# Changes to a nanobody against translation initiation factor IF-3

The target, IF-3 from Planctomycetota: MSEQTKYRVIDRPGPGEVRLIDEEGQQVGVLGRSEALDLATDRDLDLVELNPNTDPPLCKLMDYGKFKYDQSKNAKQTQKVRKVKEVKLRPKTEKHDFDVKLKRARKFIEEGHKVLVTMVYRGREQRHPEIGREVLLRFFEEMEDLAKMEREPLQEARNRMAMVLAKKK

The starting nanobody, numbered sequentially along its chain: QVQLVETGGGLVQPGGSLKLSCAASGSTSSIISMGWYRQAPGKQRELVATMTRGGVSYSEDSVKGRFTISRDNAKNTVYLQMNSLKPEDTAVYYCNAGLRGSGGDRYWGQGTQVTVSS

Backbone model:
């Protein structure tokens, strides 16, 4: 999710022309700026400049207050969308790297995301999946104060075991 | 530091039962999990069961239904109830604890022998 779209509202009469789209999305045509503003006023709408870089500028009739409200509401809903963040570990993850990954996972949980904790095996490590499972279990133990285990460690492929953590209610 | 003392091992006939105990002492307020591993002669140490402070447990498939892990938080003690014991359960059983902020490291007891033999 990026920044909200912001358009210019034309609220003064003046010289020049605009290419006007009505509130239903139909092209009205090219009108004088003052004529377009009058039309917006007659319909109790705003004259909103969608593209100032065309000649003449592209404008639309709309309720700009409602547009901003709807855009803000959609942005909040998008920001509330829970995502699944991935944190990767190795069977022999060193203590420092373990703590770094743990700190990231804790932050993701605090932000409301689910965390996919993935154990990646290479070469001979694939023969000993239990080692990675123990690391995943230790990882959860450090997270239990703020997370629950939504999915237990599961071997998803020969080289990959994963668990899913989610925020406690 | 944390010290772990296991008790309850011994000799038992196949089909019998034993209950292992592990008492933690020292800086126990930081303990976030306790559990049991075992090592049979000539084999690598393997996880048997663990339990988090919040009561979430895990047991290996080979012991599910036969072994039950439990804990007494007031005594900083974890138990392993072992039923329907088989000769292949013969091993030294080690208690372990995980402490908050230990980077995943575990603290270990000295072990207690369990022997299942006719």
């Amino acid at each position: 999710m990026s920044e909200q779209t912001k358009y210019r509202v034309i609220d003064r009469p003046g010289p020049g022309e605009v290419r006007l789209i009505d509130e239903e999305g139909q092209q009205v045509g090219v009108l004088g700026r003052s004529e377009a503003l009058d039309l917006a006023t007659d319909r109790d709408l705003d004259l909103v400049e969608l593209n100032p870089n065309t000649d003449p500028p592209l404008c639309k009739l709309m309720d700009y207050g409602k547009f901003k409200y709807d855009q803000s509401k959609n942005a909040k809903q998008t920001q509330k969308v829970r995502k699944v963040k991935e944190v990767k570990l190795r069977p022999k993850t060193e203590k420092h790297d373990f703590d770094v990954k743990l700190k990231r996972a804790r932050k993701f949980i605090e932000e409301g995301h689910k965390v996919l904790v993935t154990m990646v095996y290479r070469g001979r490590e694939q023969r000993h999946p239990e080692i990675g499972r123990e690391v995943l279990l230790r990882f959860f133990e450090e997270m239990e104060d703020l997370a629950k285990m939504e999915r237990e460690p599961l071997q998803e492929a020969r080289n990959r075991m994963a668990m899913v953590l989610a925020k406690k209610k | 530091q944390v010290q772990l003392v296991e008790t309850g091992g011994g000799l038992v006939q196949p089909g019998g039962s034993l209950k292992l105990s592990c008492a933690a002492s020292g800086s126990t307020s930081s303990i976030i999990s306790m559990g049991w591993y075992r090592q049979a002669p000539g084999k690598q140490r393997e996880l048997v069961a663990t339990m988090t402070r919040g009561g979430v447990s895990y047991s290996e498939d080979s012991v599910k239904g036969r072994f039950t892990i439990s804990r007494d938080n007031a005594k900083n003690t974890v138990y392993l109830q072992m039923n329907s014991l088989k000769p292949e359960d013969t091993a030294v059983y080690y208690c372990n604890a995980g402490l908050r902020g230990s980077g995943g490291d575990r603290y270990w007891g000295q072990g207690t022998q369990v022997t299942v033999s006719s």

Nothing was tested at the bench; all structures and effects on binding are model predictions.

## Design 1: G103F

With G103F, predicted binding to the target went up. Gly103, in CDR3, had only grazed the target, whereas phenylalanine packed against its Phe98 and Arg138. The added nonpolar contact presumably outweighed the loss of a backbone hydrogen bond from binder Gly104 to Arg138. This became the parent sequence.

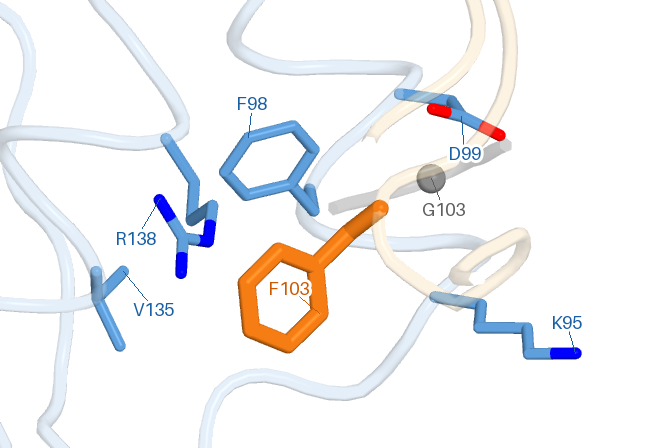
G103F near target Lys95, Phe98 and Arg138, with the old residue gray, the new orange and the target blue. In every panel, a dashed line is a polar contact in that particular model; some don't hold up in repeat predictions, and the text doesn't count them.

## Design 2: I32Y + Y58Q

As for I32Y + Y58Q, the binder was predicted to bind far worse. Ile32 in CDR1 had rested on target Glu141 and Glu142, and Tyr58 in CDR2 on Arg133 and Leu137. No reliable pose emerged, so the new contacts are unknown and neither change can be singled out.

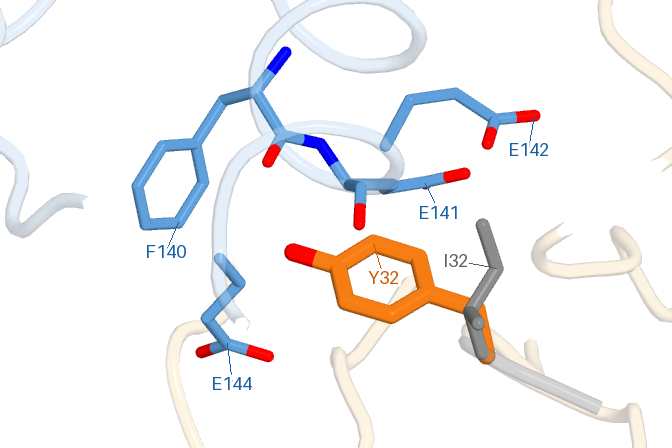
I32Y, overlaid on the parent pose, beside target Glu141 and Glu142.

## Design 3: Y58D + F103Y

Predicted affinity after Y58D + F103Y stood below that of the parent sequence. Asp58 formed a salt bridge with target Arg133 and still touched Leu137. Tyr103 kept the ring's packing, also met Lys95, and hydrogen-bonded to the target's Thr93 backbone. These polar gains may not have repaid the cost of desolvation or of losing the ring at 58.

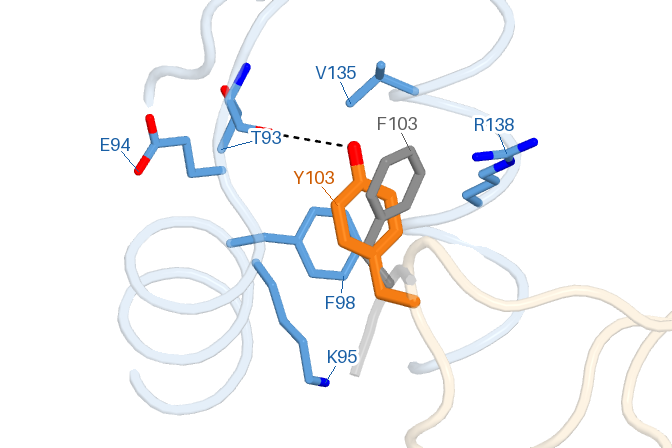
F103Y among target Thr93, Lys95, Phe98 and Arg138.

## Design 4: G54H

Given G54H, the binder was expected to bind far worse. Gly54 in CDR2 had hydrogen-bonded through its backbone to target Glu144. Histidine also bonded to Glu144 and packed against it, so the contacts do not explain the drop. The loop may need a backbone conformation that only glycine adopts easily.

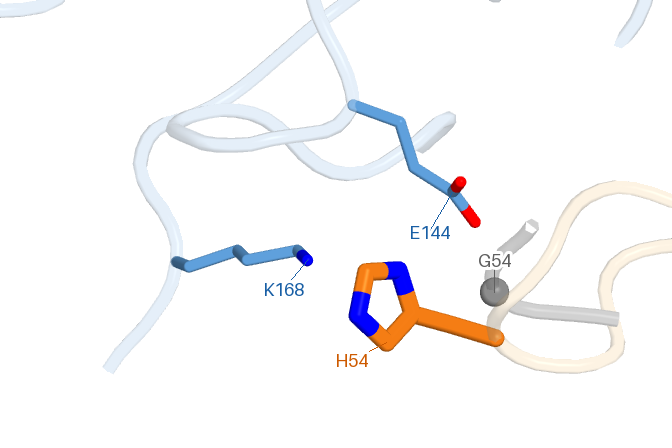
G54H with target Glu144 and Lys168.

## Design 5: R53V + V56W

Making R53V + V56W raised predicted binding. In CDR2, residue 53 only brushed target Glu144 before and after. Val56 had packed on Phe140 alone, but tryptophan spread across Leu137, Phe140, Met149 and Glu152. A broad ring suits this largely hydrophobic patch between helix and strand, making it the likelier contributor, although it was never tried alone. Both changes entered the parent sequence.

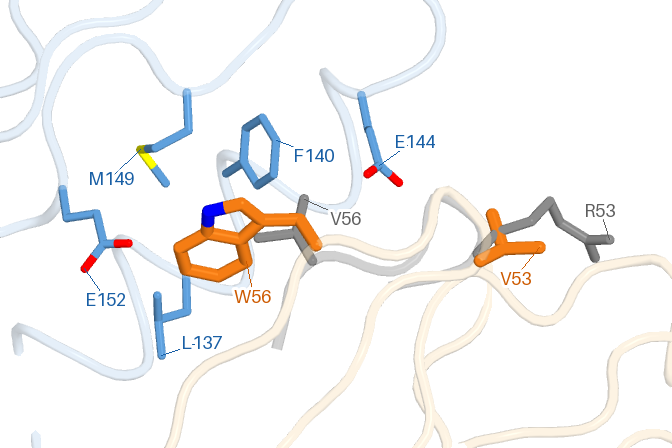
R53V + V56W with target Leu137, Phe140, Glu144, Met149 and Glu152.

## Design 6: L99W + S102Y

As for L99W + S102Y, modelled binding ended up weaker. Both CDR3 positions hydrogen-bonded to target Arg138 through their backbones, before and after. The aromatic side chains found nothing new to pack on, though the contacts do not show why they did harm.

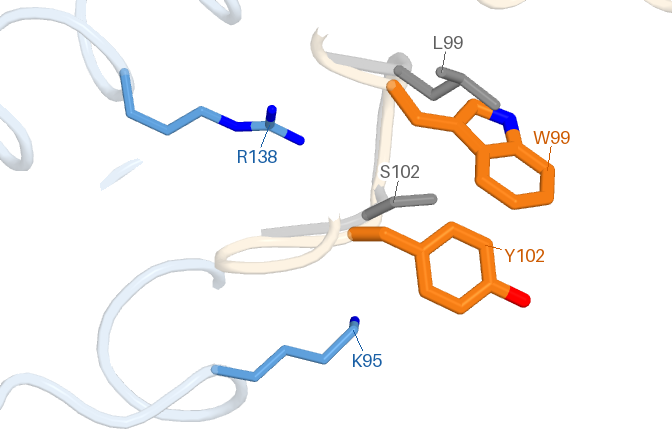
L99W + S102Y near target Lys95 and Arg138.

## Design 7: I32Y + F103D

Computed affinity after I32Y + F103D fell far below the parent's, and the complex could not be placed with confidence. Phe103 had lain against target Glu94, Lys95, Phe98 and Arg138, a surface that a small, charged aspartate would probably cover poorly. Tyr32 could equally have been responsible.

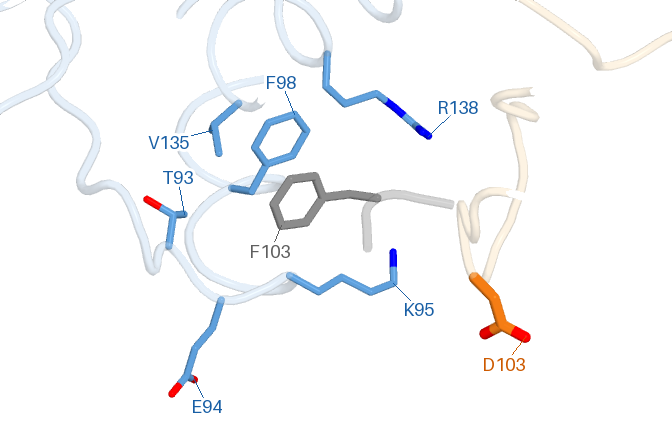
F103D, overlaid on the parent pose, near target Glu94, Lys95, Phe98 and Arg138.

## Design 8: G54R + W56I

Given G54R + W56I, the binder was predicted to bind much more weakly. Arg54 lay against target Glu144 and Asp145, but lost the backbone hydrogen bond and approached the like-charged Lys168. Ile56 retained only Phe140 from the tryptophan's patch. Either loss could have mattered, and gains elsewhere, including a salt bridge from binder Lys64 to target Glu152, evidently did not compensate.

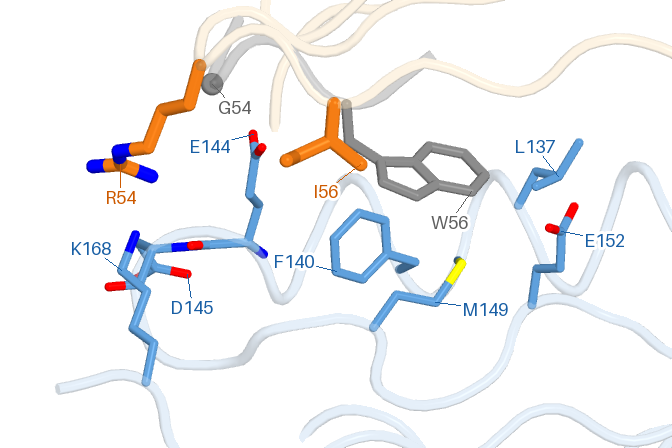
G54R + W56I with target Phe140, Glu144, Asp145, Met149 and Lys168.

## Design 9: L99V + G101R

With L99V + G101R, predicted binding stayed put. In CDR3, Val99 gave up the backbone hydrogen bond to target Arg138. Arg101 kept the glycine's backbone bond to Glu142, lost the one to Lys95, and formed no salt bridge. The lost bonds apparently mattered little, and the parent sequence was retained.

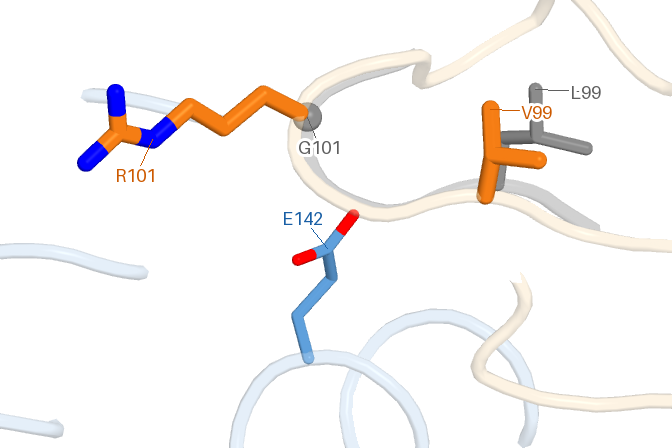
L99V + G101R near target Glu142.

## Design 10: G54Y + W56I

As for G54Y + W56I, the binder came out far worse in the prediction, with no dependable pose. It lacked both the glycine that had bonded to target Glu144 and the ring that had covered Leu137, Phe140 and Met149. Since G54H alone had been so costly, Ile56 need not have been the cause.

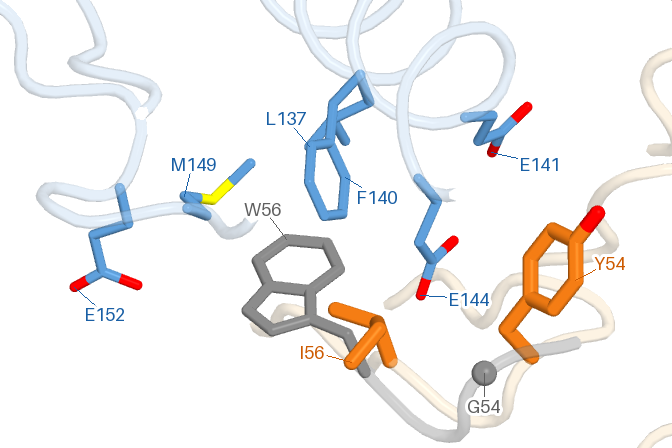
G54Y + W56I, overlaid on the parent pose, with target Leu137, Phe140, Glu144 and Met149.

## Design 11: G98T + F103E

Modelled affinity after G98T + F103E stood far below the parent's. Thr98 in CDR3 packed on target Arg138, which glycine had scarcely reached. Glu103 formed a salt bridge with Lys95 but abandoned the target's Glu94, Phe98 and Arg138. Binder Arg106 also lost its salt bridge to Glu141. An exposed ion pair was probably a poor substitute for aromatic packing, though Thr98 may share the blame.

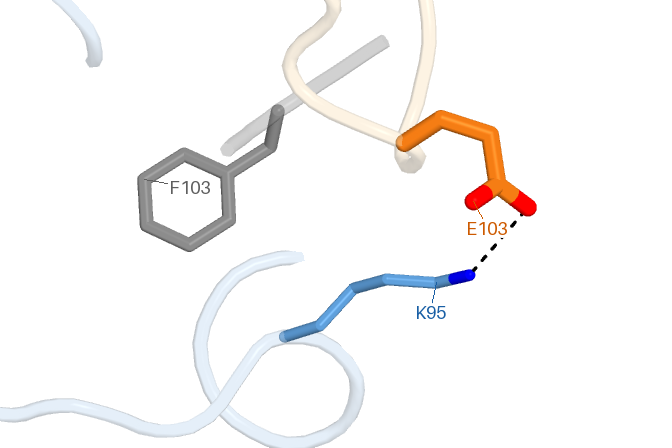
F103E beside target Lys95, with the parent binder overlaid on the new pose.

## Design 12: Y58R + G98L

Given Y58R + G98L, the binder was expected to hold the target far less well. Arg58 left target Arg133 for salt bridges with Glu134 and Glu141, while Leu98 packed on Glu141. The pose shifted, taking binder Ile32 off Glu141, Thr52 off Phe140 and Trp56 off Glu152. The new contacts seem to have come at the expense of the established fit.

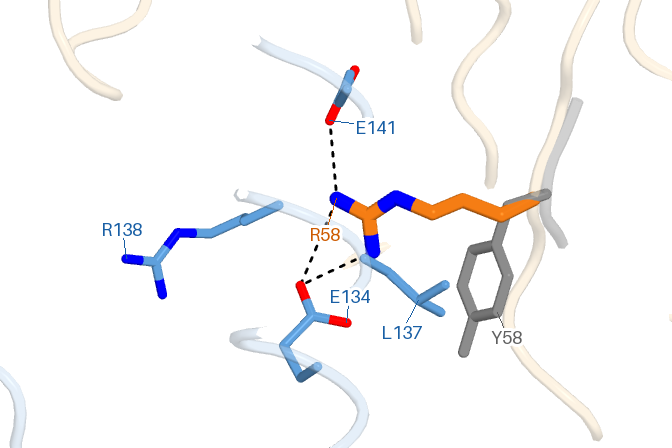
Y58R with target Glu134, Leu137 and Glu141, the parent binder overlaid on the new pose.

## Design 13: I32Y + W56I

Making I32Y + W56I sent predicted binding sharply down and left the pose unresolved. Isoleucine was unlikely to span the tryptophan's patch, and tyrosine may have been too bulky against target Glu141 and Glu142. Every design with Tyr32 lacked a credible pose, although each carried a second change.

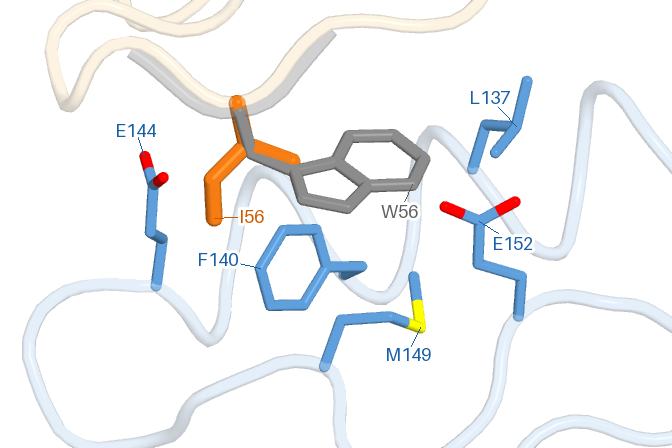
W56I, overlaid on the parent pose, with target Leu137, Phe140, Met149 and Glu152.

## Design 14: T52I

As for T52I, the binder ended up with weaker predicted binding. Thr52 in CDR2 had packed on target Phe140 and Glu144 and hydrogen-bonded to the latter. Isoleucine kept only Phe140, and binder Gly54 lost its bond to Glu144 too. The hydroxyl probably helped anchor the loop, a role that a new salt bridge from binder Arg100 to Glu144 did not fill.

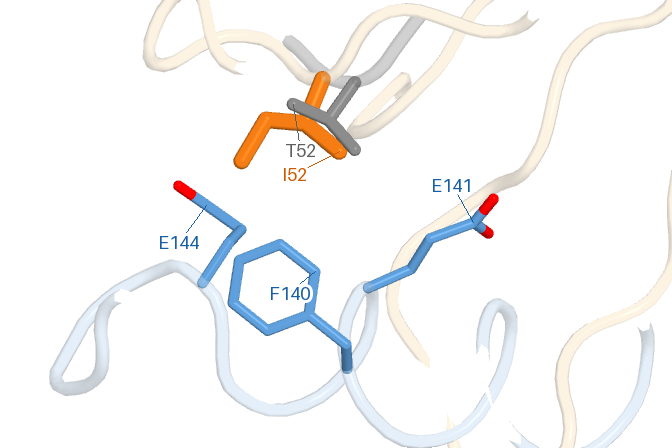
T52I with target Phe140, Glu141 and Glu144.

## Design 15: S102G + G104N

Predicted affinity after S102G + G104N stood above that of the parent sequence. In CDR3, Gly102 only skimmed target Glu142, and Asn104 lightly touched Arg138 where glycine had made no steady contact. The backbone bonds from binder residues 99 and 102 to Arg138 disappeared. The contacts do not account for the gain; the loop around Phe103 may simply have settled more comfortably. Both changes were kept.

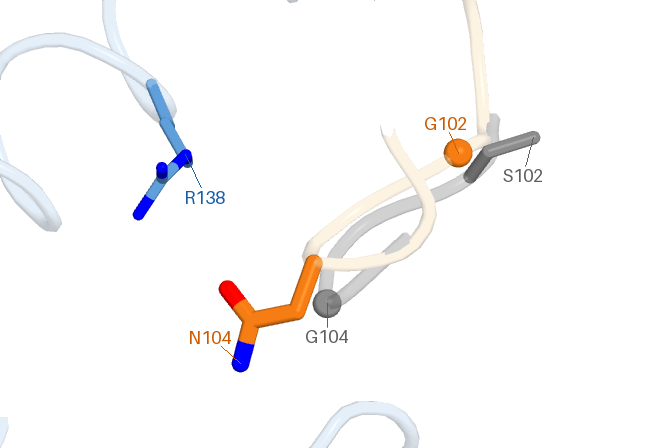
S102G + G104N near target Arg138.

## The resulting binder and what IF-3 favors

Design 15 was the best overall, carrying R53V + V56W + S102G + G103F + G104N. It had a confidently modelled interface and was predicted to bind far better than the start.

Its sequence: QVQLVETGGGLVQPGGSLKLSCAASGSTSSIISMGWYRQAPGKQRELVATMTVGGWSYSEDSVKGRFTISRDNAKNTVYLQMNSLKPEDTAVYYCNAGLRGGFNDRYWGQGTQVTVSS

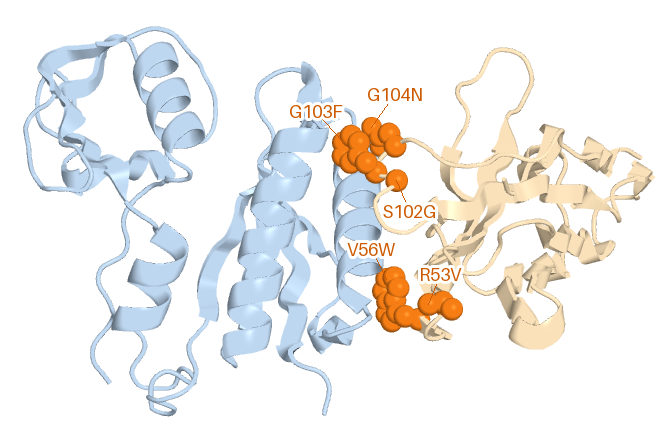
The whole final complex, target pale blue and binder pale orange, with side chains that differ from the start as orange spheres.

The predictions favored aromatic packing at two sites: binder Trp56 over target Leu137, Phe140 and Met149, and Phe103 against target Glu94, Lys95 and Phe98. Between them, the target's acidic helix was met by binder Thr52 and Gly54 hydrogen-bonding to Glu144, Ile32 packing on Glu141 and Glu142, and Ser33 and Arg106 making polar contacts with Glu141. Binder Tyr58 and Glu60 held target Arg133, while framework Tyr37 and Leu47 rested on Glu134.

The clearest predicted preferences, from single changes, were for phenylalanine at 103, glycine at 54 and a small hydroxyl side chain at 52. Paired changes argued less directly for keeping Ile32, Trp56 and Tyr58, and for avoiding acids at 103 and added bulk at 98, 99 or 102. Although this surface is highly charged, the predictions favored keeping aromatic contacts over trading them for salt bridges.